Edits to a minibinder against a bacterial multi-ubiquitin domain-containing protein

The starting design is a 94-residue helical minibinder that rests its first three helices against a bacterial multi-ubiquitin domain-containing protein, mostly on strands and loops. All structures and outcomes here are computed predictions, evaluated at the interface rather than measured.

Target sequence: MNPDKKLVTIIVEATPHEWPKGEISYDEVVALEVPGHSPESQTTYSVMYERGQGNKPAGSLFPDASVKVKEGMVFHVSETGQS

Starting design: SEERRKERLERLKENIKALAESGVNFEEREKQLKKDGPELIEKLKNATDPEMVFFYMAQFVPLPEAREKVKELVELPAEEAKKEMLKVIEKELQ

Folding the sequences together gives this model.
Amino acid sequence: MNPDKKLVTIIVEATPHEWPKGEISYDEVVALEVPGHSPESQTTYSVMYERGQGNKPAGSLFPDASVKVKEGMVFHVSETGQS
Amino acid sequence: SEERRKERLERLKENIKALAESGVNFEEREKQLKKDGPELIEKLKNATDPEMVFFYMAQFVPLPEAREKVKELVELPAEEAKKEMLKVIEKELQ
């Protein structure tokens, strides 16, 4: 944790989390919803966001990608393979 | 599996109720909804999967009346919840 960074609140599956202003990666978002998740996990997730920054406030966050966080940004996390 | 999908849906409903009862400051998010609301309303209208219905419903929790109503609406079937939620949010954003 970087205590000098300003925190924003992001919402992952309707659960608020404090996150340092900056970026959040795919695996970091998944780990907030699925404790114990790592890049080596077998399960693949679909991550969507809403209320992001800029002219494209919504989209998909793909594995190995990151997105800039914004106060109140919302993430949806669902499993893509195993049902 | 259907069991895991059902479990995720129930967890999402509980999270929504907790968010609505939380001490989170919604002022800035409420303001942002006055700009983003129409687009999000269309996404909610077009959502057919129950998990997506509740996901989009949750984004309106920053609106005070929607926040109070959503706590009971998440207990309804998704189609009924969506209909009632749209009535609330369309009125509140007018």

On binder helix 1, R4 and R11 form salt bridges with target E79 and E33, N15 hydrogen bonds to the target's E13 backbone and T15, and L19 lies against target I11 and P16. On helix 2, R29 and K43 pair with target E71 and E50. Helix 3 sets M52, F55, Y56 and Q59 on the strands bearing target M48, E50 and V74 to H76. Residues belong to the binder unless marked as the target's. Each variant is made from, and compared with, the best design so far, called the working design.

1. R29M+M52K+L63I comes out far ahead in the prediction and becomes the working design. M29 gives up the salt bridge to target E71, stays against target T9 and G72, and gains a backbone hydrogen bond with target R51, while E28 now meets target E71. K52 keeps target H76 but leaves target M48, and loop position 63 remains off the interface. Methionine may suit this patch better than a charged side chain, but no edit is isolated.

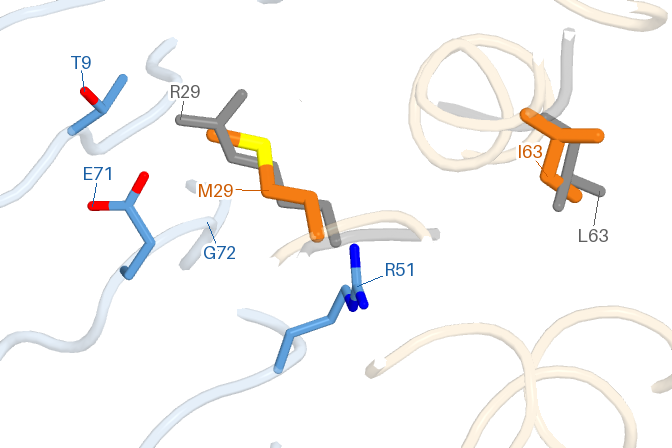
R29M and L63I with target T9, R51, E71 and G72; in close-ups, old side chains are gray, new ones orange and target residues blue. Only one of the repeated predictions is pictured each time, with dashes for its possible hydrogen bonds; some don't hold up in repeat predictions, and the text doesn't count them.

2. With L12N+A58I+Q59F, predicted binding is reduced. The larger I58 reaches target I11 and A14, and F59 adds target R51, but N12 only grazes target E13. N15 loses its hydrogen bonds and L19 leaves target I11, which suggests that added bulk on helix 3 may come at the expense of helix 1.

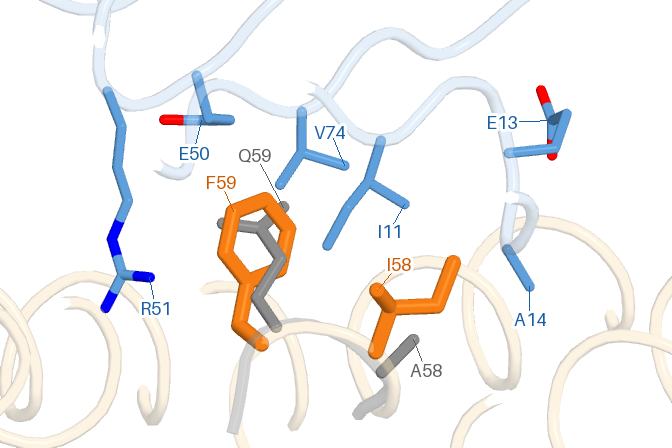
Q59F and A58I with target I11, A14, E50, R51 and V74.

3. Q32Y+L40W is predicted to destabilize the complex greatly. On helix 2, Y32 remains marginal, and W40 extends from target R51 to target E50. Meanwhile F55 and Y56 lose their packing against target E50, and L33 leaves target R51. The tryptophan may crowd a surface that is already well covered.

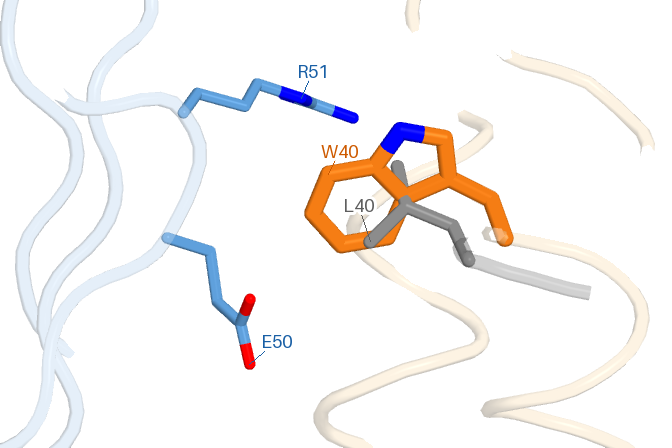
L40W beside target E50 and R51.

4. The predicted effect of N15V+E51L+Y56I is strongly negative. The variant cannot be placed reliably on the target, so its contacts are unknown. Although E51L removes a negative charge near target E13, the other edits remove the groups that hydrogen bond to target E13, T15 and E50, plausibly a greater cost.

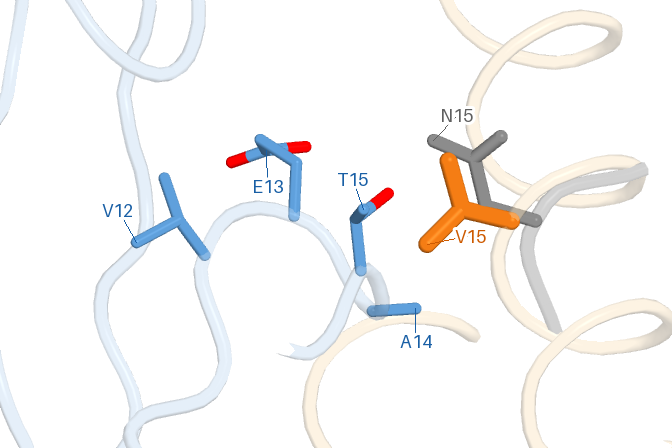
N15V laid onto the earlier design's pose, with target V12, E13, A14 and T15.

5. Predicted affinity is much lower for N15I+V24W+E28R. W24 spreads from target P16 to target T9, H17 and E18, and R28 forms salt bridges with target E18 and E71. However, I15 cannot make asparagine's hydrogen bonds, and L19 leaves target I11 and A14. The new contacts apparently fail to replace those of helix 1.

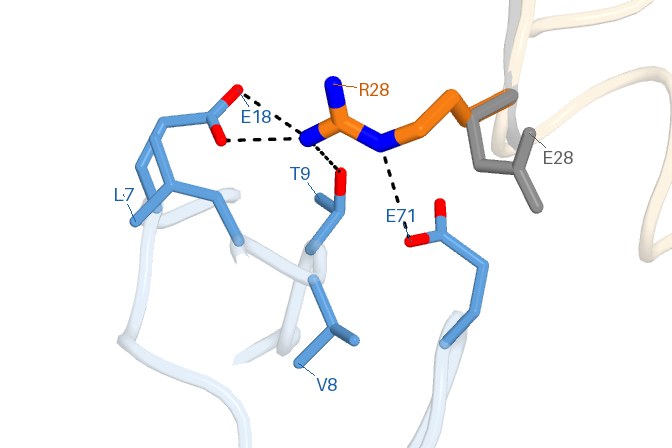
E28R with target T9, E18 and E71, the old binder laid onto the new pose.

6. K52E+F55Y+Q59L comes out behind in the prediction. E52 loses target H76 and Y55 loses target F75, while L59 keeps glutamine's neighbors, target E50 and V74. The unedited Y56 also loses its hydrogen bond and packing with target E50, so helix 3 seems to sit less well on the strands.

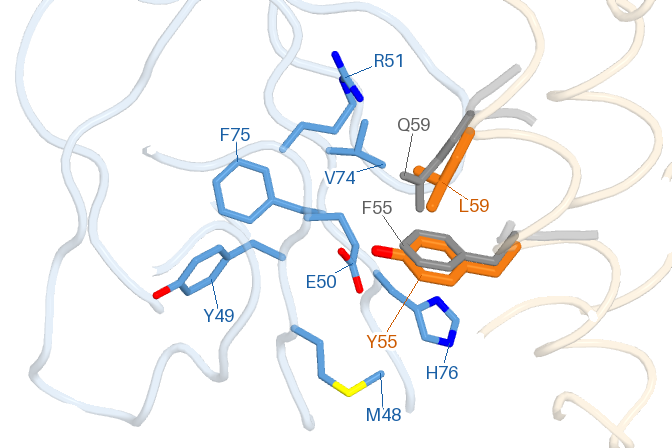
F55Y and Q59L with target E50, V74, F75 and H76.

7. For R4W+L12I+N25Y, predicted binding is sharply reduced, and no dependable binding arrangement emerges. Tryptophan cannot keep R4's salt bridge with target E79, which may contribute. The edits at position 12, near target E13, and position 25, at the fringe of target E71, could also matter.

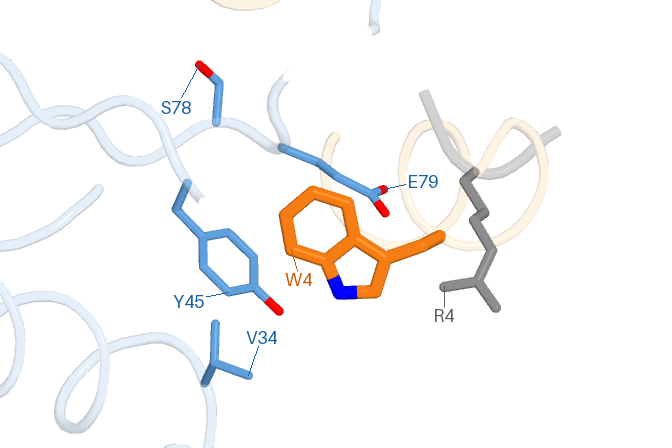
R4W with target V34, Y45, S78 and E79.

8. I16W+L33P has a large negative predicted effect, and the binder's position becomes uncertain. In the working design, I16 only brushes target A14 and L33 rests against target R51. Proline probably disrupts the backbone of helix 2, and tryptophan may be too large for its place in helix 1.

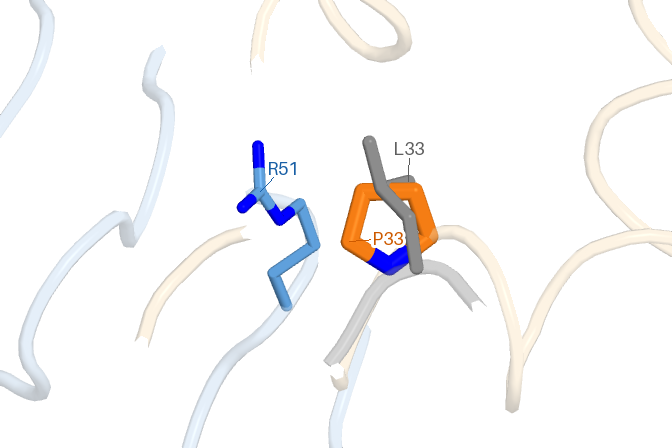
L33P beside target R51.

9. P62V+I89A leaves predicted binding essentially unchanged, and the edits are not kept. Neither loop position 62 nor position 89 in helix 5 has lasting contact with the target, before or after. The backbone hydrogen bond between M29 and target R51 disappears, suggesting that it matters little.

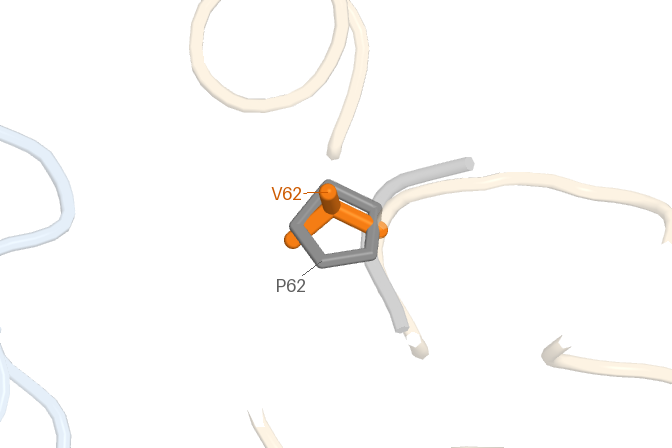
P62V, with no target residue close enough to draw.

10. N15L+A58V+Q59Y falls far behind in the prediction, with no trustworthy placement on the target. Leucine lacks the amide that bonds to target E13 and T15. The other edits enlarge positions 58 and 59, as in variant 2, and may crowd the approach to target A14, E50 and V74.

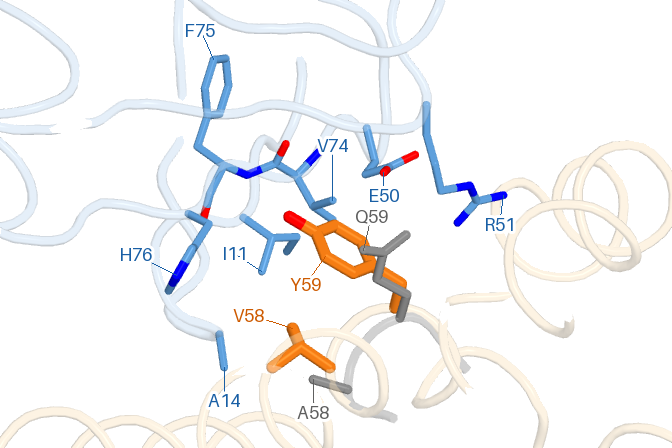
Q59Y and A58V laid onto the earlier design's pose, with target I11, A14, E50 and V74.

11. N15K+Q32A+P64V lowers predicted affinity. K15 trades the hydrogen bonds to target E13 and T15 for a salt bridge with target E33, but R11 loses its own bridge to that residue. Lysine thus seems merely to take over an existing partner. A32 only skims target R51, and V64 stays clear of the interface.

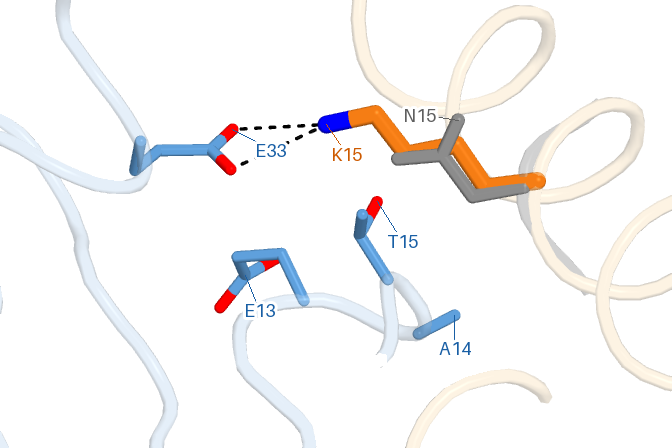
N15K with target E13, A14, T15 and E33.

12. The predicted effect of R4K+N15D is negative. K4 keeps the positive charge but loses the salt bridge with target E79, perhaps for lack of reach. D15 still bonds to target T15 but not to the target E13 backbone, consistent with aspartate lacking a side-chain hydrogen bond donor. L19 also leaves target I11 and A14.

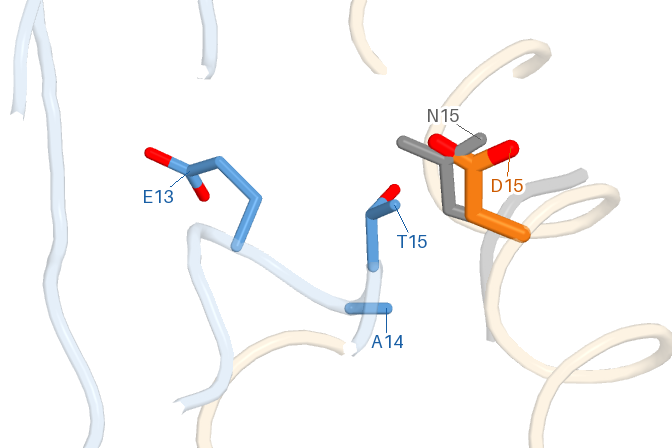
N15D with target E13, A14 and T15.

13. E28N+K43R+F55Y is predicted to destabilize the complex. R43 preserves the salt bridge with target E50, but N28 loses target E71 and Y55 no longer lies against target E50. Here and in variant 6, tyrosine gives up part of phenylalanine's footprint, so its hydroxyl may fit poorly, although neither variant tests it alone.

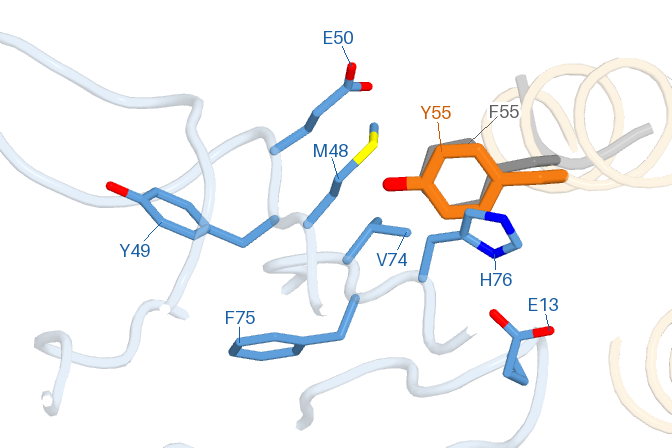
F55Y with target M48, E50, V74, F75 and H76.

14. With L19H+Y56Q, predicted affinity is far lower, and the modelled complex is too uncertain to show contacts. Histidine puts a polar ring where leucine covers the nonpolar target I11, A14 and P16, and glutamine removes the aromatic ring lying against target E50. Either change could account for the result.

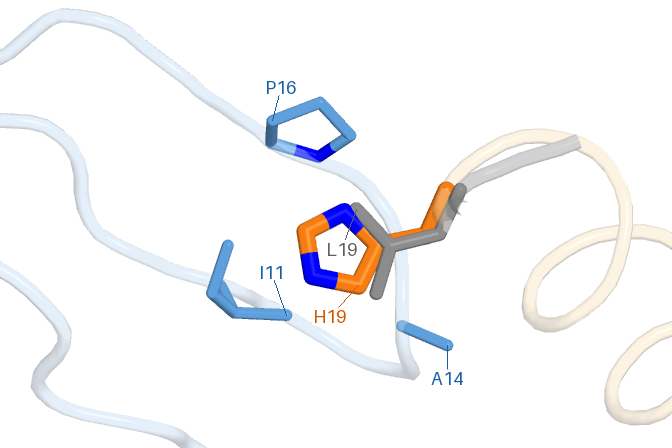
L19H laid onto the earlier design's pose, with target I11, A14 and P16.

15. N15W+L19V+L33Y greatly reduces predicted binding and yields no reliable placement. Tryptophan is unlikely to reproduce asparagine's bonds to target E13 and T15, valine has less reach toward target I11 and P16, and tyrosine adds bulk beside target R51. Their contributions cannot be separated.

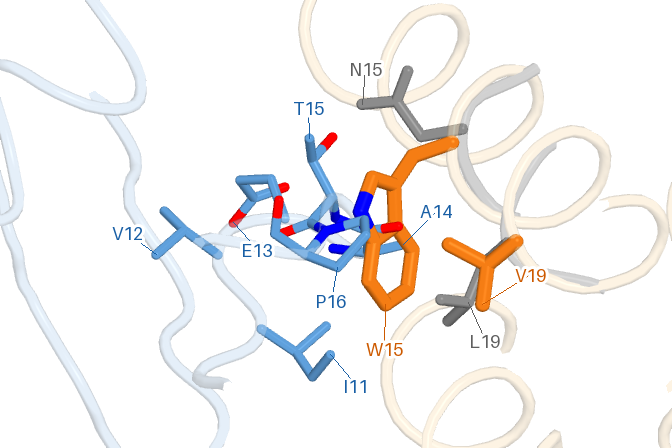
N15W and L19V laid onto the earlier design's pose, with target I11 through P16.

16. N15R+M29W comes out far behind in the prediction. R15 keeps asparagine's contacts and adds a salt bridge with target E33, while W29 reaches target I11 and hydrogen bonds to target E71. Yet L19, E28 and L33 lose target I11, E71 and R51, respectively. Since W29 now touches all of these, it may be displacing better-fitting neighbors.

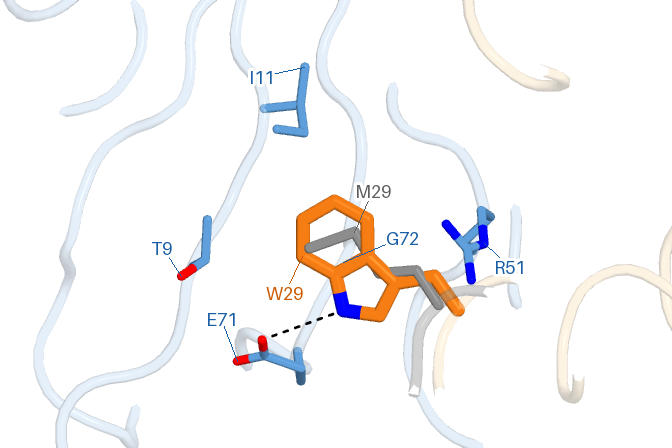
M29W with target T9, I11, R51, E71 and G72.

17. With L44F+I89A, predicted binding is improved, and this variant becomes the working design. Neither position holds a steady contact with the target, before or after. M29 gains target E71, while L19 and K43 lose packing against target A14 and E50, shifts that do not explain the result. F44 might adjust how helix 2 sits within the binder, since variant 9 carries I89A without benefit, but L44F is not tested alone.

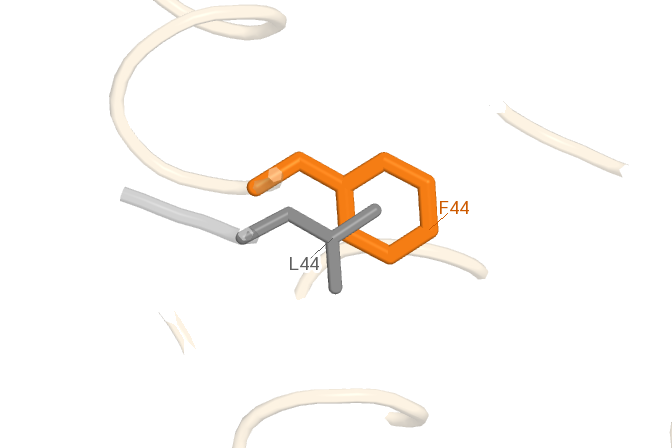
L44F, with no target residue close enough to draw.

18. L12F+E28R+L33E has a negative predicted effect. F12 settles more closely against target E13 and A14, R28 stays beside target E71, and E33 and the unedited R8 gain salt bridges with target R51 and E13. On helix 3, however, E51 loses target H76 and F55 loses target F75. That packing may be worth more than the added charge pairs.

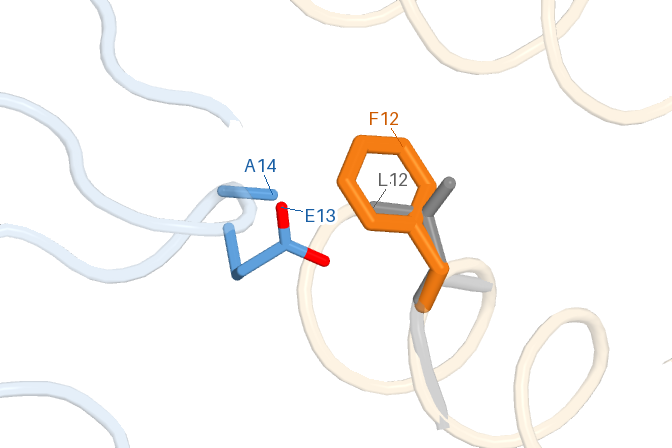
L12F beside target E13 and A14.

19. N25Y+M29Y+A58R is predicted to destabilize the complex severely, leaving the binding arrangement unresolved. Each edit adds bulk: Y25 near target E71, Y29 where flexible methionine fits against target T9, E71 and G72, and R58 near target A14. Crowding is a plausible cause, though no new contacts are available to confirm it.

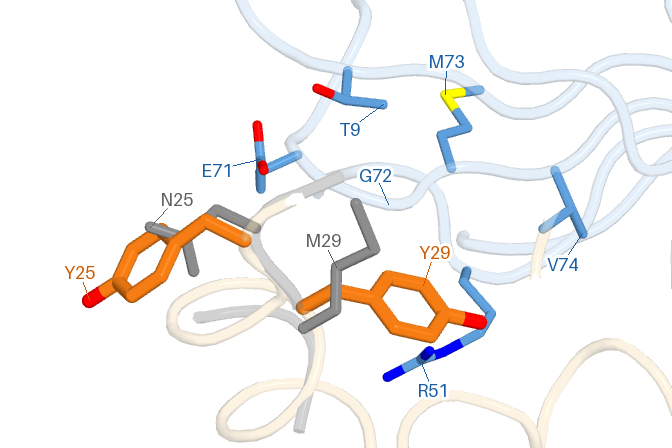
M29Y and N25Y laid onto the earlier design's pose, with target T9, R51, E71 and G72.

The best design overall is variant 17, which carries R29M+L44F+M52K+L63I+I89A. It comes out far ahead of the starting design in the prediction, and its interface is modelled with confidence.

Final design: SEERRKERLERLKENIKALAESGVNFEEMEKQLKKDGPELIEKFKNATDPEKVFFYMAQFVPIPEAREKVKELVELPAEEAKKEMLKVAEKELQ

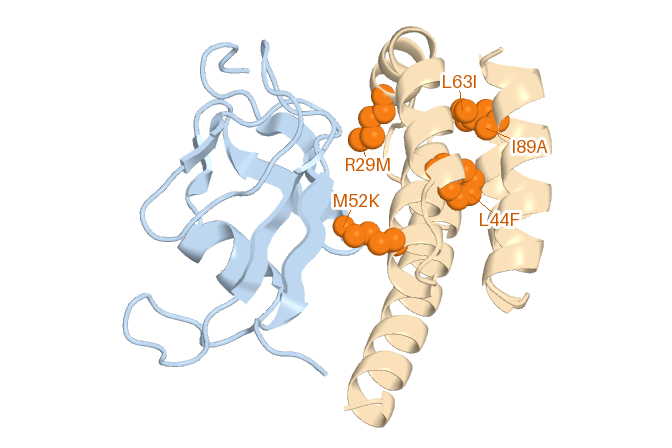
The final complex, with the target pale blue, the binder pale orange and side chains that differ from the start as orange spheres.

Against this target, the predictions favor closely fitted nonpolar side chains flanked by specific polar contacts, though each positional preference is inferred from combined edits. On helix 1, they favor asparagine at 15 for the target's E13 backbone and T15, leucine at 19 for target I11 and P16, and arginines at 4 and 11 for target E79 and E33. On helix 2, a flexible, uncharged M29 fits target T9, E71 and G72, L33 and the acidic D36 meet target R51, and the basic K43 pairs with target E50. On helix 3, phenylalanine at 55 covers target E50 and V74 to H76, tyrosine at 56 hydrogen bonds to target E50, and glutamine at 59 rests against target V74. Positions without direct contact, such as 44 and 89 together, can also improve predicted binding.

The predictions disfavor replacing N15, since every variant that does so falls behind. They also disfavor aromatic residues at 29 or 59, larger side chains at 58, proline at 33, and new contacts gained at the cost of those made by L19, F55 and Y56.